The target is the sulfur reduction protein DsrE from a Candidatus Bathyarchaeota archaeon, or possibly one domain of it. The binder, a nanobody, is modelled against a helical stretch and its neighbouring loops.

Target sequence: MVKILIVISKPPSSRVVDGFYITLGIVGEVEVNIILIDDGVYCAIRGQKGLNMPSVEDCIYSLYPEARVYAYKSSLVSRGVEPIEIVEIVKTIDEDEALKLIRSSEVIINI

Starting nanobody: QVQLQESGGGLVQAGGSLRLSCAASGRTSRIKAMGWFRQAPGTEREFVAAIHWYLGNTYYADSVKGRFTISIDKAKNTVYLQMNSLKPEDTAVYYCAAARIFSPTGGYDYWGQGTQVTVSS

Co-folded model of the target and the binder:
């Protein structure tokens, strides 16, 4: 099964939301995971109400357990995002974990 | 596809309790949420409760908080609605629903045929 990693580096927007929708459409057909870096970590903040339905938070819960969403710790810390503010099933990962995730992925898609 | 079959409806006096069950069958592996909706004659169908299939997070309409409890038995592919302190206003046809996308109050793909709950004063 092809291993796909989707990298999101921009805050919630219609394009980012579409990326989550596409991921939902392919989860279970391919091995896909999402990593949030830079401003993309704002996608992990709980309680955000988007104009679209489902919301980013809804998508994160809908991807579980077949696909995981990861947030890069350095990006969270530099933006002052506390662990309590993040959707509980998003896994915070350090640089070593992020590199392993990237290296184990066959396809990298930047959004 | 997914088939949903409700059971446990009936007539109960105000203040009483009922437990509804909804068994899911078919291609259930992609279900992310199950919920309960209700519709009284002359009204729109309204959200009652929802639960995340894997995580167990629960959501309730304000009108039922503290009186109703949604729960799940994954081994039986069944969701339950425990209804306590029933009021005449709770009289409705109760529908089980399931969704491939977890959005607690909307976006449900599959629906049962409904079970009548009647609360007499």
């Amino acid at each position: 099964m092809v291993k796909i990693l989707i990298v999101i580096s921009k805050p919630p927007s219609s394009r980012v939301v579409d990326g989550f929708y596409i991921t939902l459409g392919i989860v279970g057909e391919v091995e896909v995971n999402i990593i949030l870096i830079d401003d993309g970590v704002y996608c992990a903040i709980r309680g955000q109400k988007g104009l679209n339905m489902p919301s980013v938070e809804d998508c994160i819960y809908s991807l579980y357990p077949e696909a995981r969403v990861y947030a890069y710790k350095s990006s969270l810390v530099s933006r002052g995002v506390e662990p309590i503010e993040i959707v509980e099933i998003v896994k915070t990962i350090d640089e070593d974990e992020a590199l392993k995730l990237i290296r184990s992925s066959e396809v990298i898609i930047n959004i | 596809q997914v088939q949903l079959q409700e059971s446990g409806g009936g007539l109960v006096q105000a203040g009483g309790s009922l437990r509804l069950s909804c068994a899911a069958s078919g291609r259930t592996s992609r279900i992310k949420a199950m919920g309960w909706f209700r519709q009284a004659p002359g009204t729109e169908r309204e959200f009652v409760a929802a639960i995340h299939w894997y995580l167990g997070n629960t959501y309730y309409a304000d009108s039922v908080k503290g009186r109703f409890t949604i729960s799940i038995d994954k081994a039986k592919n069944t969701v339950y609605l425990q209804m306590n302190s029933l009021k005449p206003e709770d009289t409705a046809v109760y529908y089980c629903a399931a969704a491939r996308i977890f959005s607690p109050t909307g976006g449900y793909d599959y629906w049962g045929q409904g079970t009548q709950v009647t609360v007499s004063s």

All structures and effects here are computed and may not match real binding. Numbering is sequential along each chain, rather than following an antibody scheme. Replacements are made in the template, the best nanobody so far.

## Design 1

Do histidine 52 to arginine, asparagine 57 to serine and phenylalanine 102 to tyrosine enhance binding?

Prediction: No, they reduce it. In the template, His52 and Phe102 lie against target Tyr61 and hydrogen-bond to the target backbone, while Asn57 bonds to target Glu88. The variant cannot be placed reliably, so the cause is unclear.

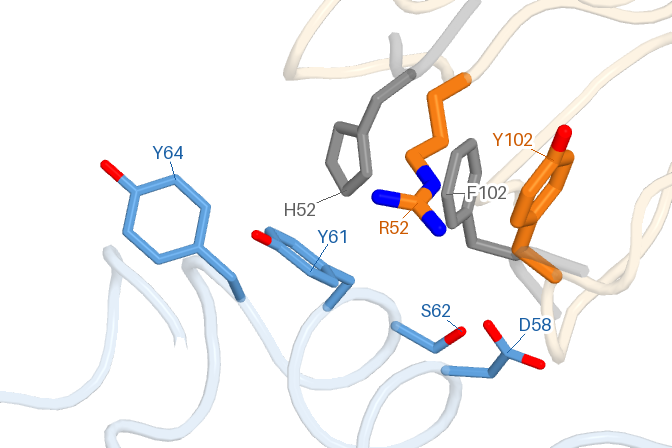
Phenylalanine 102 to tyrosine and histidine 52 to arginine (old side chains gray, new orange), with target Asp58, Tyr61 and Ser62 in blue. Each close-up shows one of several predicted models, with close polar atoms joined by dashes; the text follows the consensus of the predictions, so the two can differ.

## Design 2

Suppose leucine 55 to phenylalanine, asparagine 57 to aspartate and phenylalanine 102 to leucine were present. Would this be a poorer binder?

Prediction: Yes, a poorer one. Leu55 normally nestles against target Tyr61, Tyr64 and Ile89. Asp57 might repel target Glu88, but the new pose is too uncertain to tell.

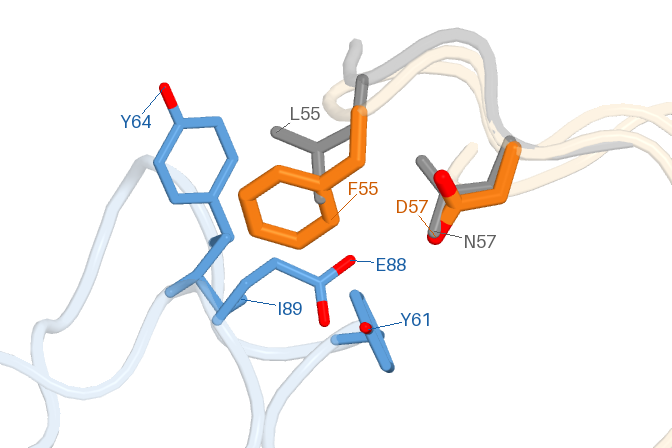
Leucine 55 to phenylalanine and asparagine 57 to aspartate, overlaid on the template's pose, with target Tyr61, Tyr64, Glu88 and Ile89.

## Design 3

Is serine 103 to asparagine positive, negative or null for affinity?

Prediction: Null, most likely. Ser103, in CDR3, hydrogen-bonds to target Asp58. Asparagine only grazes that residue and target Asn52, Met53 and Pro54, suggesting the bond is dispensable.

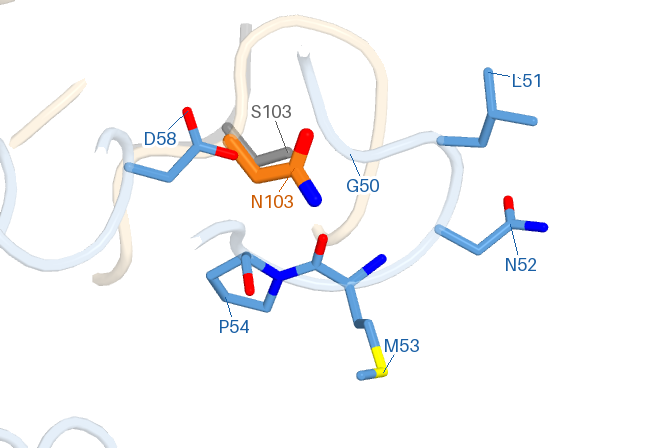
Serine 103 to asparagine, with target Asn52, Met53, Pro54 and Asp58.

## Design 4

Does serine 103 to tyrosine enhance binding?

Prediction: Yes, it does. Tyrosine gives up the bond to target Asp58 but rests on target Asn52, Met53 and Pro54 and hydrogen-bonds to the Met53 backbone. Its ring probably covers loop surface that serine cannot reach. This becomes the template.

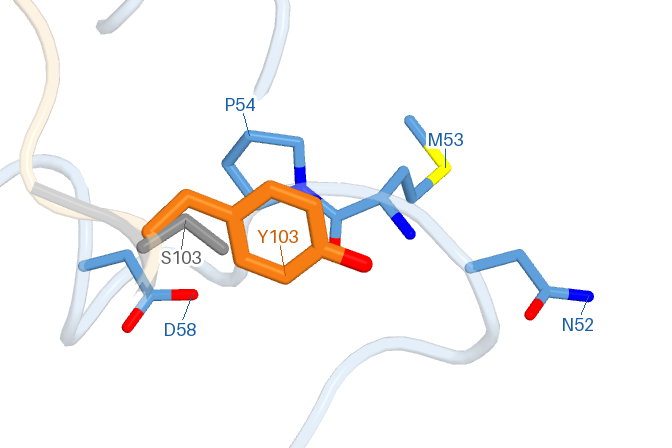
Serine 103 to tyrosine, with target Asn52, Met53, Pro54 and Asp58.

## Design 5

With leucine 55 to threonine, would the nanobody bind more poorly?

Prediction: Yes, much more poorly. No dependable pose emerges. Threonine is shorter and more polar, so it probably cannot fill the hydrophobic patch that this CDR2 leucine occupies at target Tyr61, Tyr64 and Ile89.

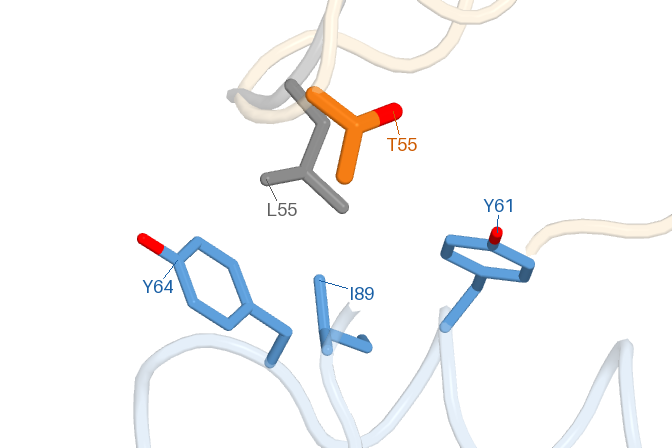
Leucine 55 to threonine, overlaid on the template's pose, with target Tyr61, Tyr64 and Ile89.

## Design 6

How does proline 104 to asparagine rate for affinity?

Prediction: Strongly negative, most likely. Pro104 only brushes target Asp58, and the variant's placement is uncertain, so contacts do not explain the loss. Proline restricts the backbone and may hold CDR3 in shape.

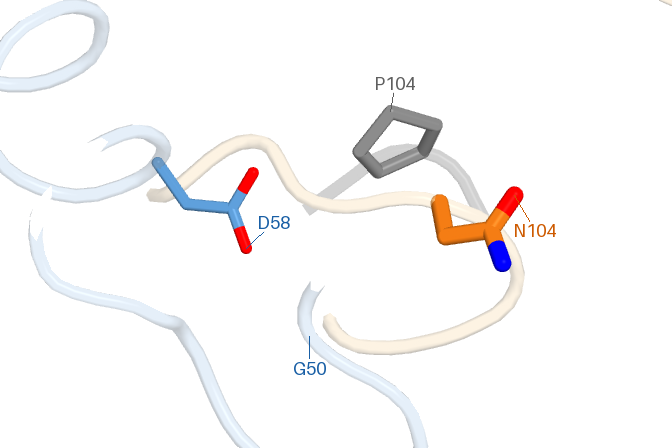
Proline 104 to asparagine, with target Gly50 and Asp58.

## Design 7

Do threonine 28 to valine, tyrosine 54 to histidine and alanine 99 to serine enhance binding?

Prediction: Yes, together they do. His54's smaller ring lies against target Tyr64 and Pro65, as tyrosine's did. Binder positions 28 and 99 have no lasting target contact before or after, and Ile101 leaves target Leu24. These contacts do not explain the gain. All three replacements enter the template.

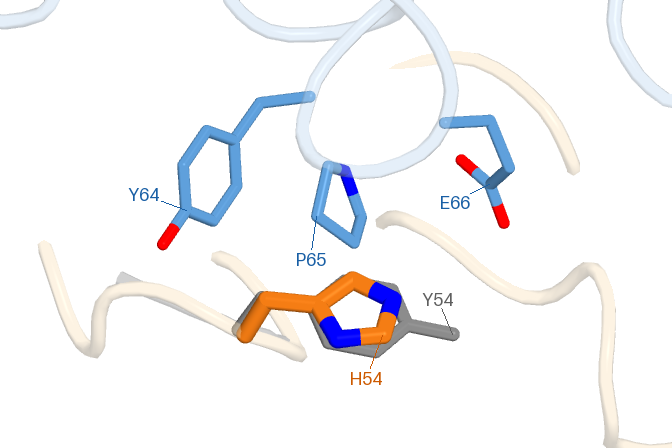
Tyrosine 54 to histidine, with target Tyr64, Pro65 and Glu66.

## Design 8

Suppose the template carried histidine 52 to arginine, phenylalanine 102 to serine and proline 104 to alanine. Would it be a poorer binder?

Prediction: Yes, far poorer. Arg52 gains a salt bridge to target Asp58 but lacks histidine's bond to the Tyr61 backbone. Ser102 still meets target Tyr61 and Ser62, though without a ring, and Ala104 skims Asp58 as proline did. Tyr103 loses its contact with target Asn52 and its bond to Met53, perhaps because CDR3 shifts.

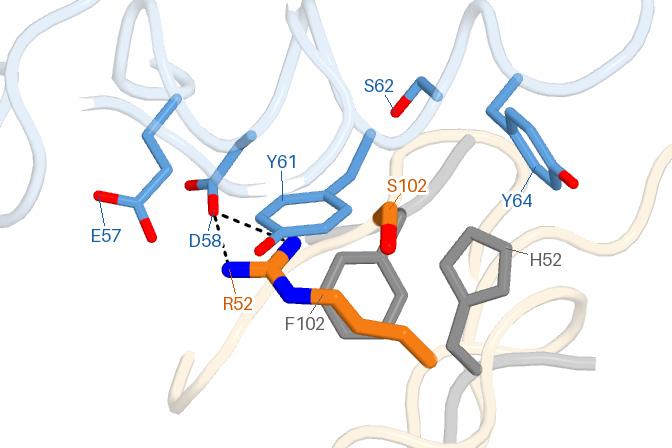
Phenylalanine 102 to serine and histidine 52 to arginine, with target Asp58, Tyr61 and Ser62.

## Design 9

Are phenylalanine 102 to tyrosine, tyrosine 103 to tryptophan and proline 104 to arginine positive, negative or null together?

Prediction: Negative, most likely. Tyr102 keeps phenylalanine's contacts. Trp103 spreads onto target Asp58 but drops the Met53 backbone bond, while Arg104 forms a salt bridge with target Glu57. Losing proline's rigidity may outweigh the additions, though no replacement is isolated.

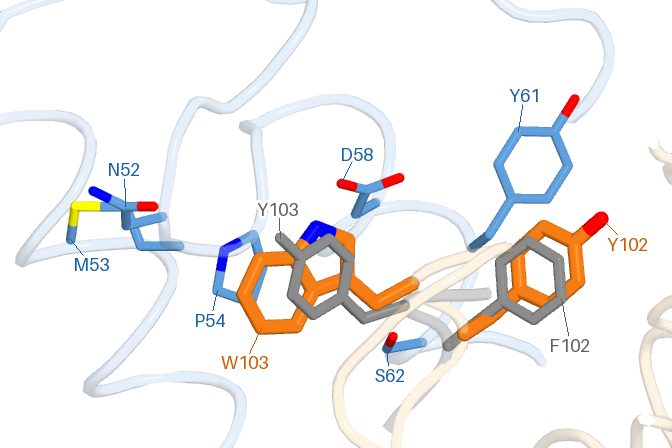
Tyrosine 103 to tryptophan and phenylalanine 102 to tyrosine, with target Met53, Pro54, Asp58 and Tyr61.

## Design 10

Is binding enhanced by lysine 32 to glutamine, leucine 55 to tyrosine and tyrosine 103 to phenylalanine?

Prediction: No, it falls sharply. Lys32, in CDR1, bonds to the backbone of target Ser62 and Tyr64 and pairs with Glu66. Neutral glutamine holds only Ser62, a plausible source of the loss. Tyr55 reaches target Glu88, which Asn57 releases, and Phe103 stays on the target loop without bonding to Met53.

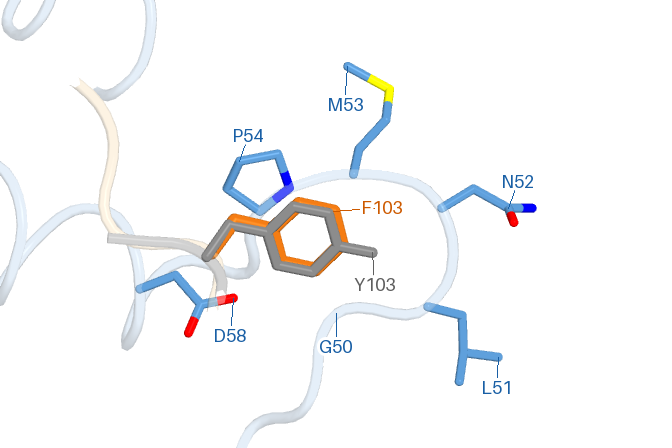
Tyrosine 103 to phenylalanine, with target Gly50, Asn52, Met53 and Pro54.

## Design 11

Would lysine 32 to asparagine and isoleucine 101 to leucine make a poorer binder?

Prediction: Yes, a much poorer one. Asn32 keeps the bond to target Ser62 but loses Tyr64 and Glu66, again suggesting that lysine's reach and charge matter. Leu101 settles on target Pro54, which isoleucine only grazed, while Tyr103 slips off target Asn52.

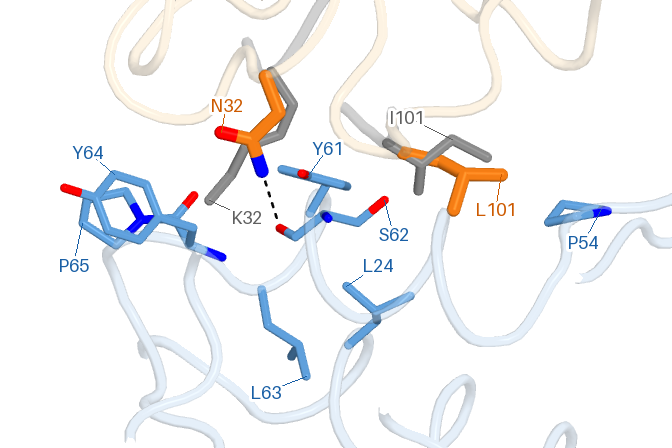
Lysine 32 to asparagine and isoleucine 101 to leucine, with target Pro54, Ser62 and Tyr64.

## Design 12

How do methionine 34 to valine and tyrosine 59 to serine rate for affinity?

Prediction: Positive, most likely. Neither position, in CDR1 and CDR2 respectively, touches the target consistently before or after. Ile101 now leans on target Ser62 and Tyr103 leaves target Asn52, so the benefit may come indirectly through loop positioning. Both replacements join the template.

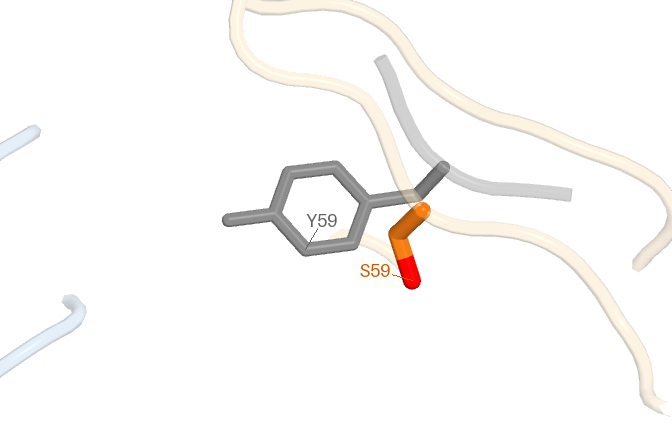
Tyrosine 59 to serine, with no target residue near enough to draw.

## Design 13

Do serine 29 to arginine, arginine 30 to leucine and tyrosine 103 to phenylalanine enhance binding?

Prediction: No, they reduce it. Ser29 and Arg30 lightly touch target Glu66 and Gly28, respectively; their replacements make no stable contact. Phe103 loses the bond to target Met53 but adds contact with Gly50 and Asn52. No clear cause emerges.

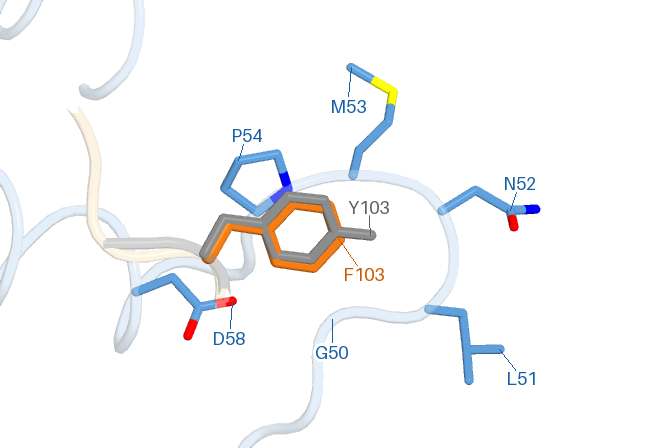
Tyrosine 103 to phenylalanine, with target Gly50, Asn52, Met53 and Pro54.

## Design 14

Suppose serine 29 to methionine, arginine 30 to threonine and proline 104 to arginine were present. Would binding be poorer?

Prediction: Yes, far poorer. Met29 still skims target Glu66, Thr30 loses the faint touch on Gly28, and Arg104 brushes target Lys49 instead of Asp58. Such marginal contacts explain little, but the result again fits a structural role for Pro104.

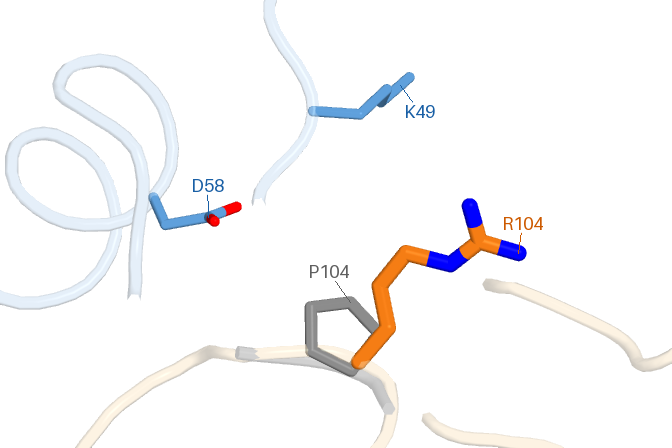
Proline 104 to arginine, with target Lys49 and Asp58.

## Design 15

Is tyrosine 103 to phenylalanine, by itself, positive, negative or null?

Prediction: Null, most likely. Without the hydroxyl, the bond to target Met53 disappears, but the ring covers Asn52, Met53 and Pro54. Packing therefore seems to matter most, and the losses in designs 10 and 13 probably involve their other replacements. The template keeps tyrosine.

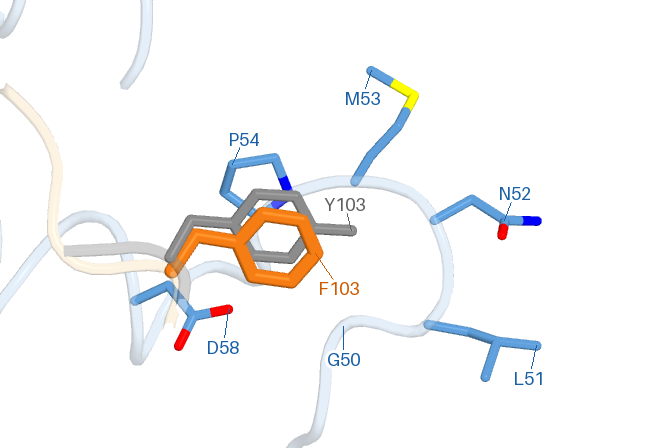
Tyrosine 103 to phenylalanine, with target Asn52, Met53 and Pro54.

## Design 16

Do histidine 54 to threonine and isoleucine 101 to proline enhance binding?

Prediction: No, they greatly reduce it. The variant has no trustworthy pose. Threonine removes the ring facing target Tyr64 and Pro65, while proline could distort CDR3 where Ile101 meets target Ser62. Either could be responsible.

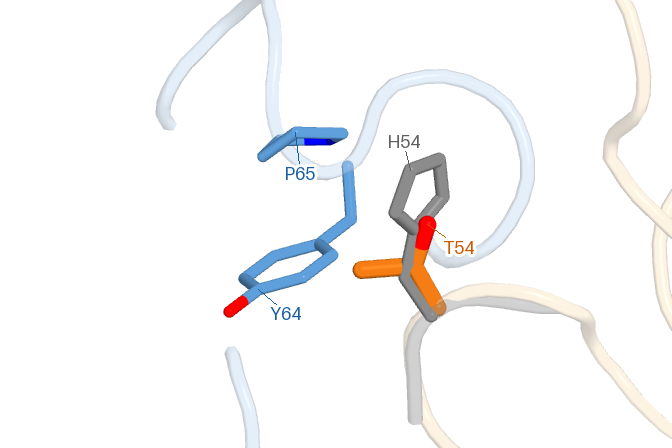
Histidine 54 to threonine, overlaid on the template's pose, with target Tyr64 and Pro65.

## Design 17

With leucine 55 to histidine and asparagine 57 to aspartate, would this be a poorer binder?

Prediction: Yes, much poorer. The new pose is unresolved. Asn57 now only grazes target Tyr61, whereas Leu55 sits on the hydrophobic patch, which polar histidine may suit badly. Aspartate's charge could also contribute.

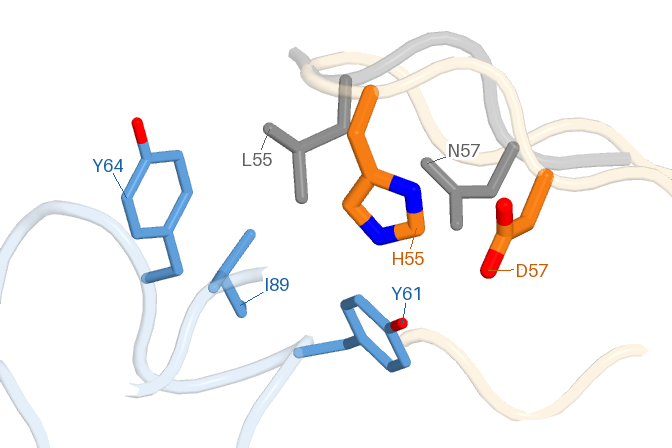
Leucine 55 to histidine and asparagine 57 to aspartate, with target Tyr61, Tyr64 and Ile89.

## What the target wants

Design 12, which includes the replacements from designs 4 and 7, is the best overall. It is predicted to bind far better than the starting nanobody, with moderate confidence in its interface.

Final sequence: QVQLQESGGGLVQAGGSLRLSCAASGRVSRIKAVGWFRQAPGTEREFVAAIHWHLGNTSYADSVKGRFTISIDKAKNTVYLQMNSLKPEDTAVYYCAASRIFYPTGGYDYWGQGTQVTVSS

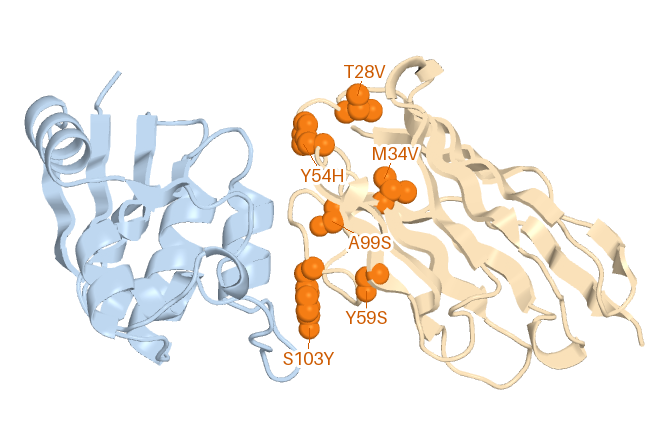
The final complex, with the target pale blue, the binder pale orange and side chains differing from the start as orange spheres.

The predictions favor an aromatic ring at binder position 103, tyrosine or phenylalanine, over target Met53 and Pro54. They also favor hydrophobic Leu55 against target Tyr61, Tyr64 and Ile89, and proline at 104, probably for loop shape.

Evidence from combined replacements supports long, positive Lys32 beside target Glu66, His52 and Phe102 against target Tyr61, a ring at 54 facing target Tyr64 and Pro65, and Ile101 by target Ser62. Val28, Val34, Ser59 and Ser99 accompany predicted gains without steady contacts.

The predictions argue against polar residues at 55, neutral amides at 32 and removing Pro104. They also discourage giving up established contacts for new salt bridges to target Glu57 or Asp58, which appear only in designs expected to bind worse.